# Minibinder variants against an Asp23/Gls24 family protein

The target is an Asp23/Gls24 family envelope stress response protein from Eubacteriales.

Target sequence: MDVRNSIDGSLQISNEVVAKIAKLAALEIDGVADVSSGSMQSVRGLLSKASLQKPVTVDLSDGVAVVQVHVIAKYGSKIMPVCAKVQENVKQTIQNMTGITVSRVDVIVAGLEEPAADQHK

Starting minibinder: SRIKEVIVSNIGDKTFVKVEVTADEEIKRMSDREFVEYVLSFLYGGAKIDLLKMRLLKEEGNTKTFFVRYRVEGEIKEFQLELPEFPIPN

Backbone model:
Amino acid sequence: MDVRNSIDGSLQISNEVVAKIAKLAALEIDGVADVSSGSMQSVRGLLSKASLQKPVTVDLSDGVAVVQVHVIAKYGSKIMPVCAKVQENVKQTIQNMTGITVSRVDVIVAGLEEPAADQHK
Amino acid sequence: SRIKEVIVSNIGDKTFVKVEVTADEEIKRMSDREFVEYVLSFLYGGAKIDLLKMRLLKEEGNTKTFFVRYRVEGEIKEFQLELPEFPIPN
């Protein structure tokens, strides 16, 4: 019997669903410009190295999730308050939609959005 | 901005923050206290920070980890802050 294959499929789908929910919840927070691994912006973010760094990762163990979210913050935002809001909204949204307990949300601010004309600081 | 990445983690009721910085001459000339104040102000969008306590907890490789307690916008906050270390001034 291939119960293992069915379990693996369910776990992968569950992680992908949780990750999608986390991404959408992070994007709702004022101060978050994007959910991206961010050290390589826009076109360069499509490079193989950037595609190997998923912007949201989920570690689901014993019915409890630890979630990591990479964000690009908007220029001028207050990073610490933004991170706190992301942590809370991601946690609450995942728990409300899935019933999975979220024990921790780590936020990685991988860059800052610049005004559209230039990425200079 | 010289700030490349900020990682914010909560473990229990404690917050850990790691900040990656690309140093320029201005940053390299800062004392540890000036550098911590610069980073804290950046994390709050340039707001004024009253640094109340700063204690070096650990120095490993090319990083220093500080306990910081500060006031911002009337509230007292604290966390452990890991920062890169730059060349020693003369």

All structures and effects on binding described here come from computation, not experiment.

## The first strand and the helices

The first variant carries E5M, in the binder's first strand. Its predicted effect on target engagement is an improvement over the start. Both side chains rest against target I108, and methionine probably suits that hydrophobic neighbour better than a charged glutamate does. Binder V6 loses contact with target I79, but E5M is carried forward.

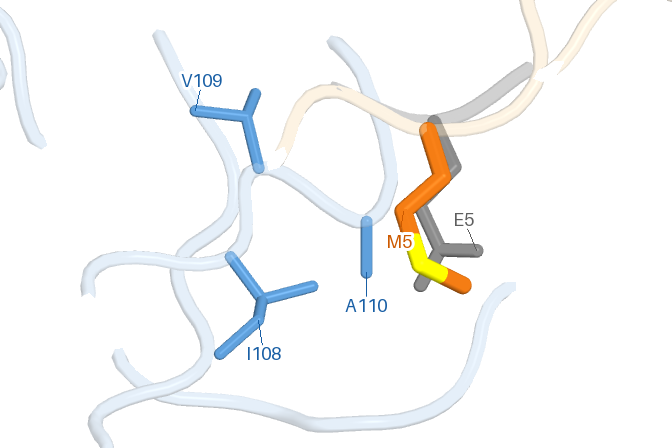
E5M beside target I108, V109 and A110, with the old side chain gray, the new one orange and target residues blue. Dashes in these pictures mark polar contacts in a single prediction; the text goes by what most predictions agree on, which may be fewer bonds.

Introduced into the binder's second helix, F42D is predicted to be neutral for binding. The phenylalanine lies against target I79 and L112, whereas the aspartate finds no steady partner, and binder V6 regains its contact with I79. The ring therefore seems dispensable. The swap is not kept.

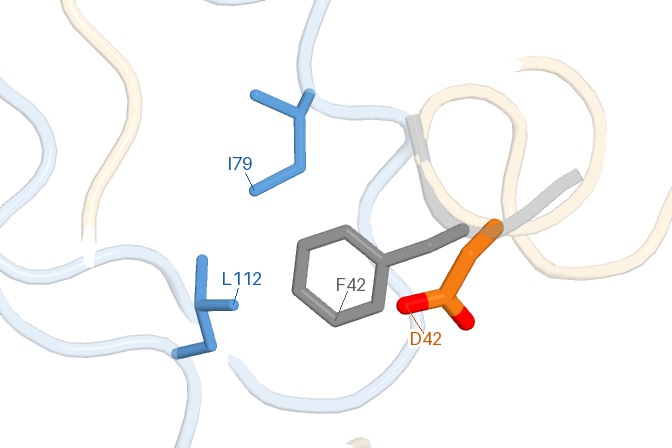
F42D with target I79 and L112.

If we introduce K28R in the first helix with E85I and F86V in a loop, we see steady predicted binding. None of these positions has a lasting target contact before or after, which likely explains the result. The best design so far still carries only E5M.

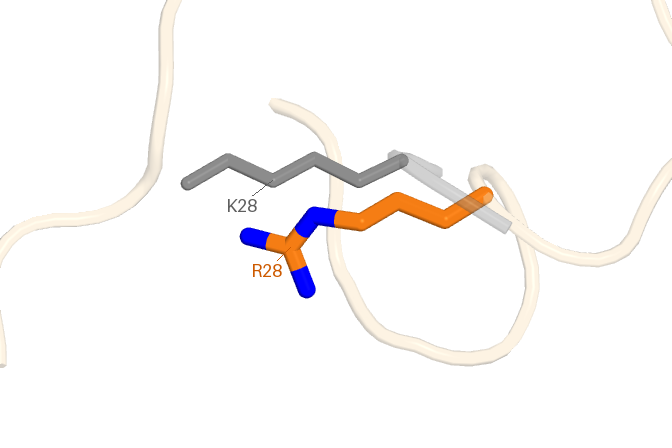
K28R, with no target residue near enough to draw.

The next variant combines I7V in the first strand, L43Y in the second helix and E73Q in a loop. Modelled engagement is greatly reduced, and the binder cannot be placed reliably. Beforehand, binder I7 touches target I108, binder L43 nestles against target I79 and M80, and binder E73 forms a salt bridge with target K78. Disturbing any of these could be responsible.

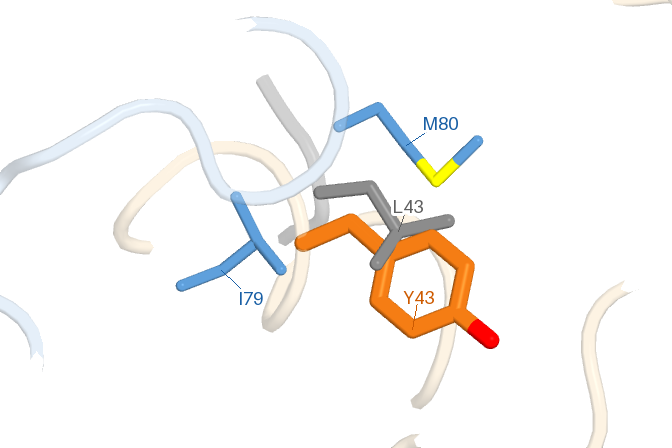
L43Y with target I79 and M80.

Introduced alone, L43I is a large setback for predicted binding. Isoleucine keeps leucine's backbone hydrogen bonds and side-chain contacts with target I79 and M80, so the contacts do not explain the loss. Branching closer to the backbone may fit this helix position poorly.

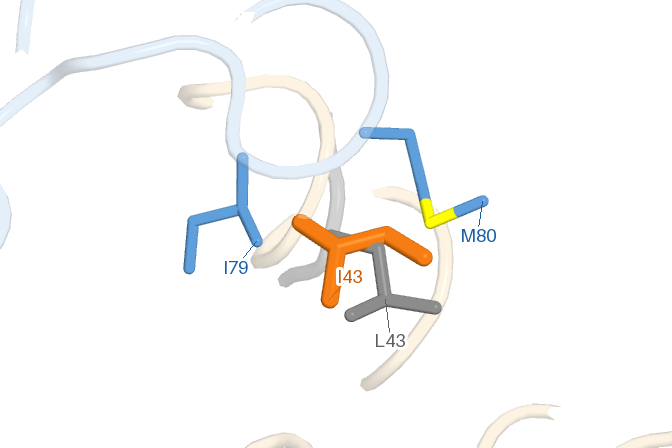
L43I with target I79 and M80.

If we introduce V6D, I7L and F42L, we see far looser predicted binding, with no trustworthy placement. In the best design so far, binder V6 pairs its backbone with target V109 and leans on that side chain, while binder I7 and F42 also meet hydrophobic residues. A charge beside V109 is plausibly costly, though this variant does not isolate it.

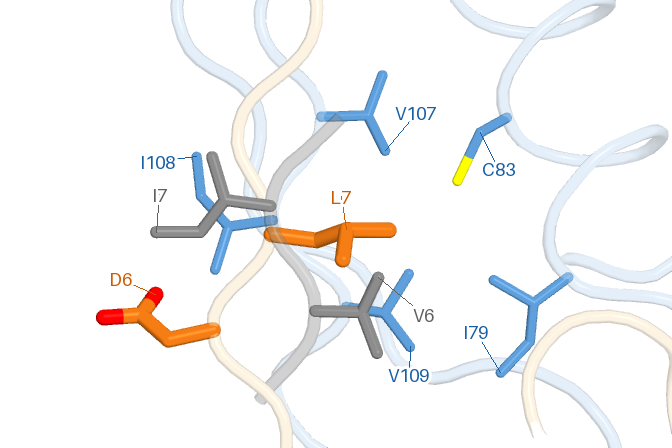
V6D and I7L laid onto the earlier design's pose, with target I79, C83, V107, I108 and V109.

## Around target M80, Q87 and D106

The effect of T15F, in the second strand, is sharply reduced computed engagement. Threonine grazes target M80, while phenylalanine only brushes target Q87. Binder V8 loses target M80, binder N10 loses its hydrogen bond to Q87, and binder F42 loses target L112, although binder V6 regains target I79. The bulky ring may be displacing its neighbours.

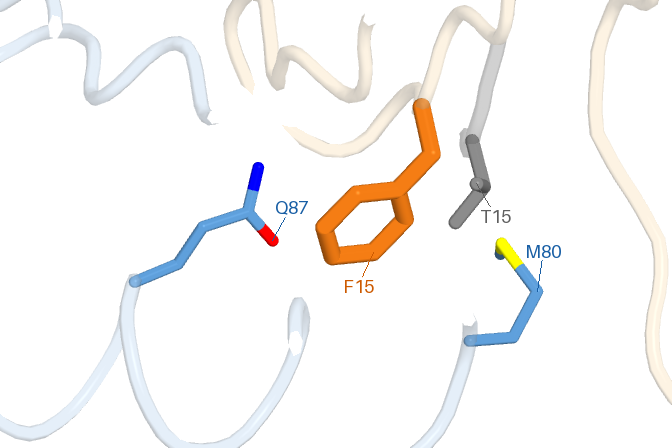
T15F with target M80 and Q87.

Introduced together, M5W, N10A and L43M are a predicted setback for binding. Tryptophan sits against target M40 and V43 instead of I108. Alanine cannot make the side-chain hydrogen bond to target Q87. Methionine still touches target I79 and M80 but loses the backbone hydrogen bond to M80. The cost cannot be assigned to one swap.

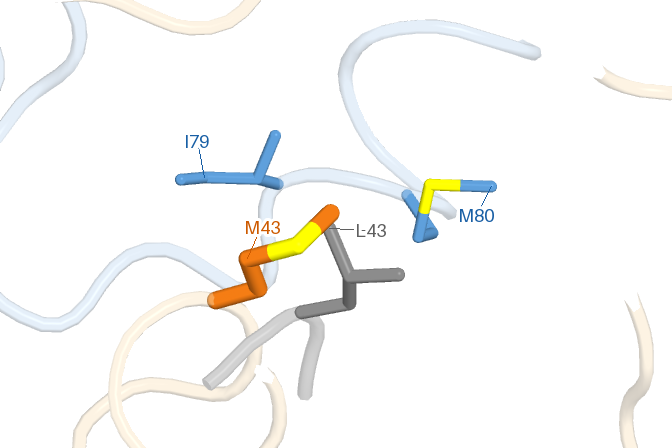
L43M with target I79 and M80.

If we introduce S9L in the first strand, we see much looser modelled binding. Serine hydrogen-bonds to target D106, whereas leucine meets target M80 with the binder in a different pose. Leucine offers the carboxylate no polar partner, which may destabilize the original arrangement.

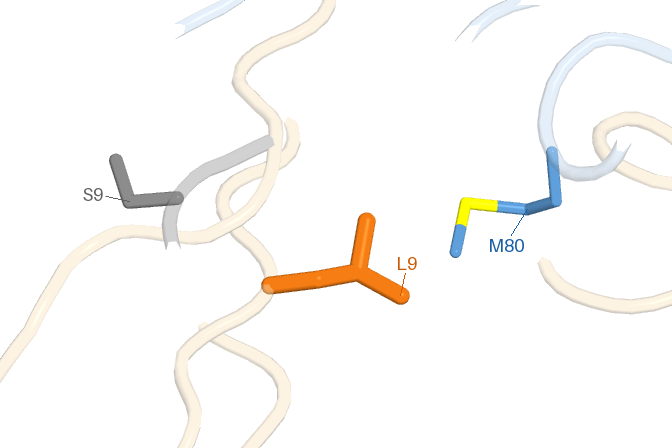
S9L with target M80, the old binder laid onto the new pose.

With S9N, predicted engagement is comparable to the best design so far. Asparagine keeps the hydrogen bond to target D106 and also lies against it, while binder V8 loses target M80. Together, the swaps at position 9 suggest that a polar partner for D106 matters. Serine stays.

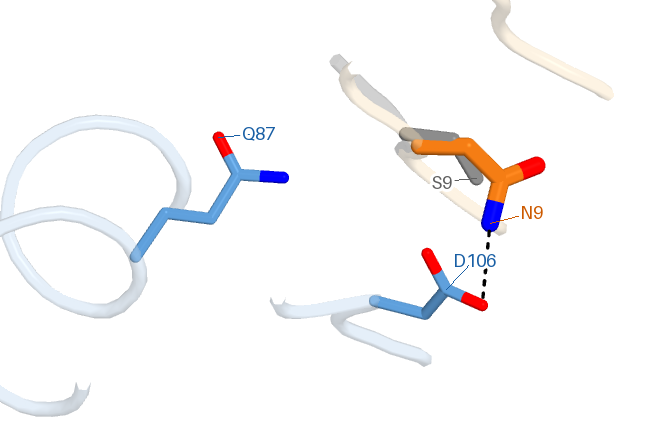
S9N with target Q87 and D106.

## The strand pairing and the patch at target I79 and M80

Introduced into this binder, K4L, F42H and L43E are a major setback for predicted binding, leaving no dependable pose. Binder K4, in the first strand, only skims target V109 and A110, and position 42 has already tolerated aspartate. A glutamate facing hydrophobic target I79 and M80 is thus the likeliest cause, though it is not tested alone.

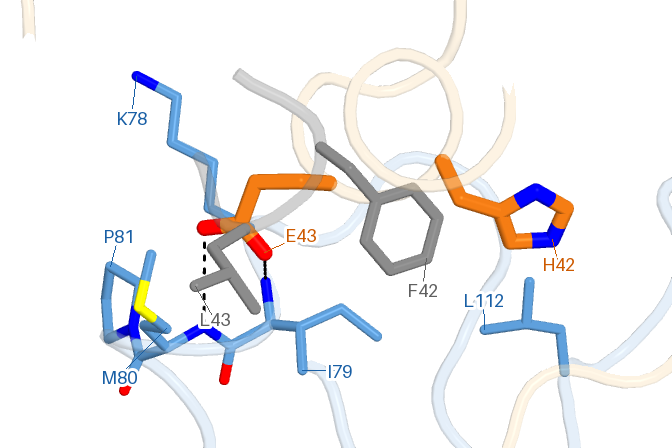
L43E and F42H with target K78, I79, M80, P81 and L112.

If we introduce V6L, N10T and L43I, we see far weaker predicted binding, and the binder's placement is uncertain. The original residues meet target V109, Q87 and the I79/M80 patch, respectively. L43I is already very costly alone, so this says little about the other swaps.

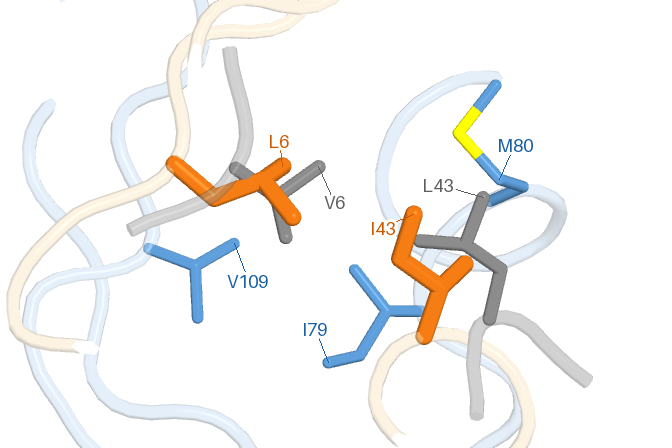
L43I and V6L with target I79, M80 and V109.

The computed effect of V8L, in the first strand, is reduced engagement. Leucine keeps the backbone pairing with target V107 and the contact with target M80. It loses target C83, and it touches target Q87 without the hydrogen bond that valine's backbone makes there. Its shape may fit less well near C83.

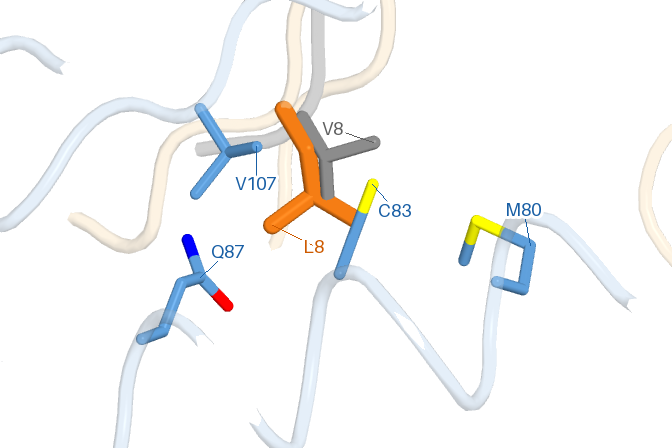
V8L with target M80, C83, Q87 and V107.

Introduced into the second strand, V17A is a neutral change for predicted binding. Alanine no longer reaches target M80. Meanwhile, binder N10 trades its hydrogen bond to target Q87 for one to the backbone of target V105, and settles against Q87. Either these changes offset each other or the valine contributes little. The swap is not kept.

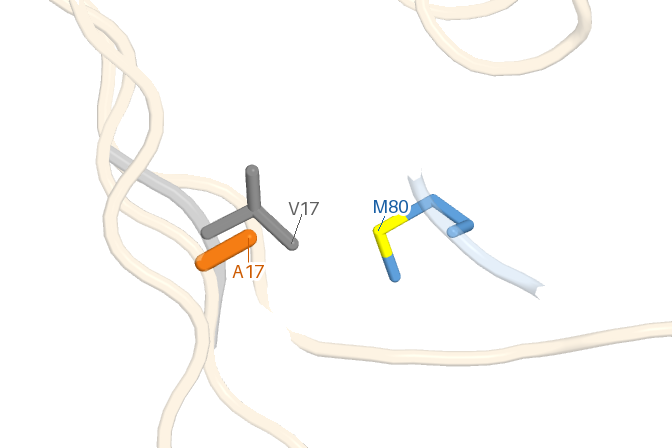
V17A with target M80.

If we introduce V6F, we see much looser predicted binding. Phenylalanine keeps the backbone pairing and side-chain contact with target V109 and also reaches target I79, which binder F42 loses. That loss is tolerated in F42D, so the contacts alone do not explain the drop. The ring may crowd the site.

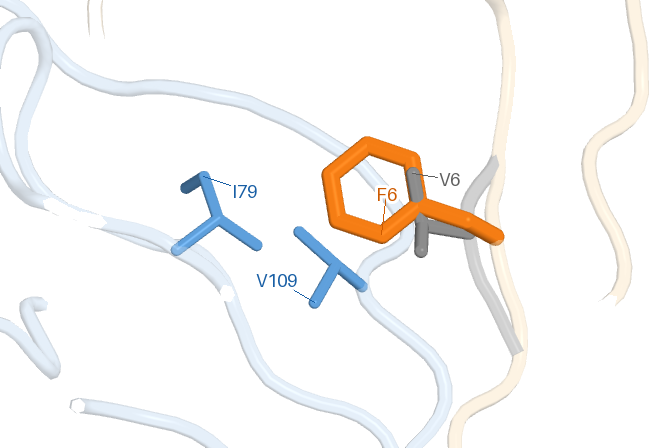
V6F with target I79 and V109.

With V8Y, modelled engagement is comparable to the best design so far. Tyrosine keeps the backbone pairing with target V107 and spreads across target M80, C83, A84 and Q87, but the hydrogen bond to Q87 goes. Unlike leucine, it retains C83, which may be why it is tolerated. Valine stays.

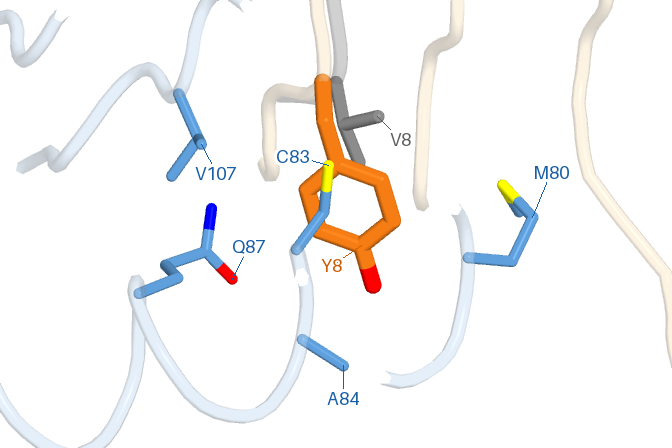
V8Y with target M80, C83, A84, Q87 and V107.

Introduced together, V6I and N10L in the first strand and F79W in the fifth are a predicted improvement for binding. Isoleucine keeps the backbone pairing with target V109 while its side chain shifts to target I79. Leucine lies along target Q87 instead of hydrogen-bonding to it, and pairs its backbone with target V105. Tryptophan covers target M80, as phenylalanine does.

Binder G12 also gains a backbone hydrogen bond with target S103, while binder F42 loses target L112. The longer strand pairing is a plausible source of the gain, but no single swap can take the credit. All three are carried forward.

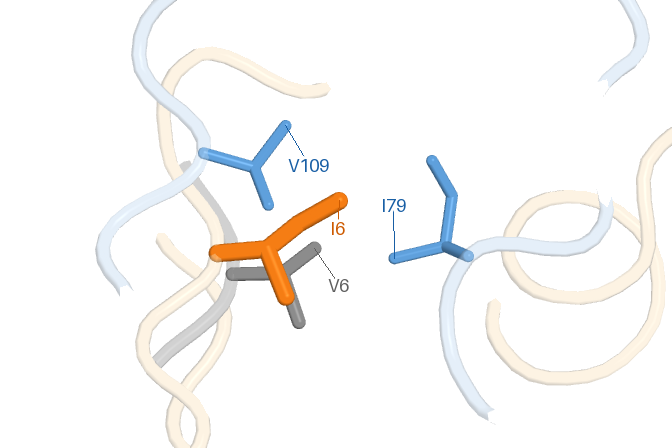
V6I with target I79 and V109.

## The whole interface

The best design overall carries E5M, V6I, N10L and F79W. It is predicted to bind far better than the start, and its interface is modelled with confidence.

Final sequence: SRIKMIIVSLIGDKTFVKVEVTADEEIKRMSDREFVEYVLSFLYGGAKIDLLKMRLLKEEGNTKTFFVRYRVEGEIKEWQLELPEFPIPN

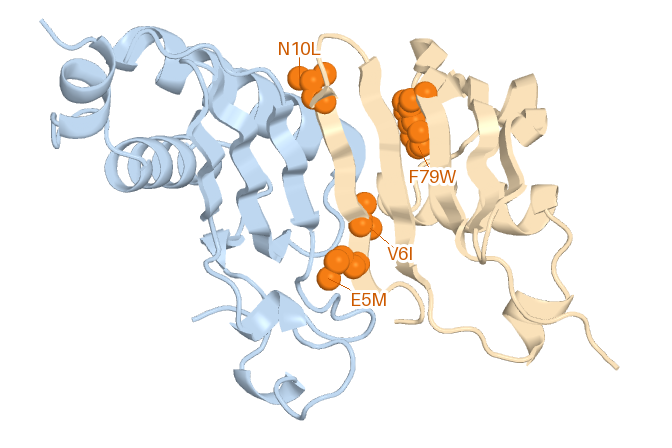
The final complex, with the target pale blue, the binder pale orange and side chains that differ from the start as orange spheres.

The predictions favor a binder strand that runs alongside the target's strand, with the backbones of binder positions 6, 8, 10 and 12 bonded to target V109, V107, V105 and S103. They favor hydrophobic side chains at 5 and 7 against target I108, valine or isoleucine at 6, and a residue at 8 that reaches target C83, as valine and tyrosine do. Position 9 does best with a hydrogen-bond partner for target D106, such as serine or asparagine. Leucine fits at 10, at least in combination.

They also favor hydrophobic cover for target I79 and M80, centred on binder L43 and supported by binder Y44 and W79. Nearby, binder E73 pairs with target K78, though its contribution is not isolated. Binder F42 and V17 each tolerate a smaller replacement.

The swaps to avoid, by these predictions, are phenylalanine at binder position 6 or 15, leucine at 8 or 9, and probably a negative charge at 6 or 43. Leucine is best left at 43, where even isoleucine is predicted to weaken binding sharply.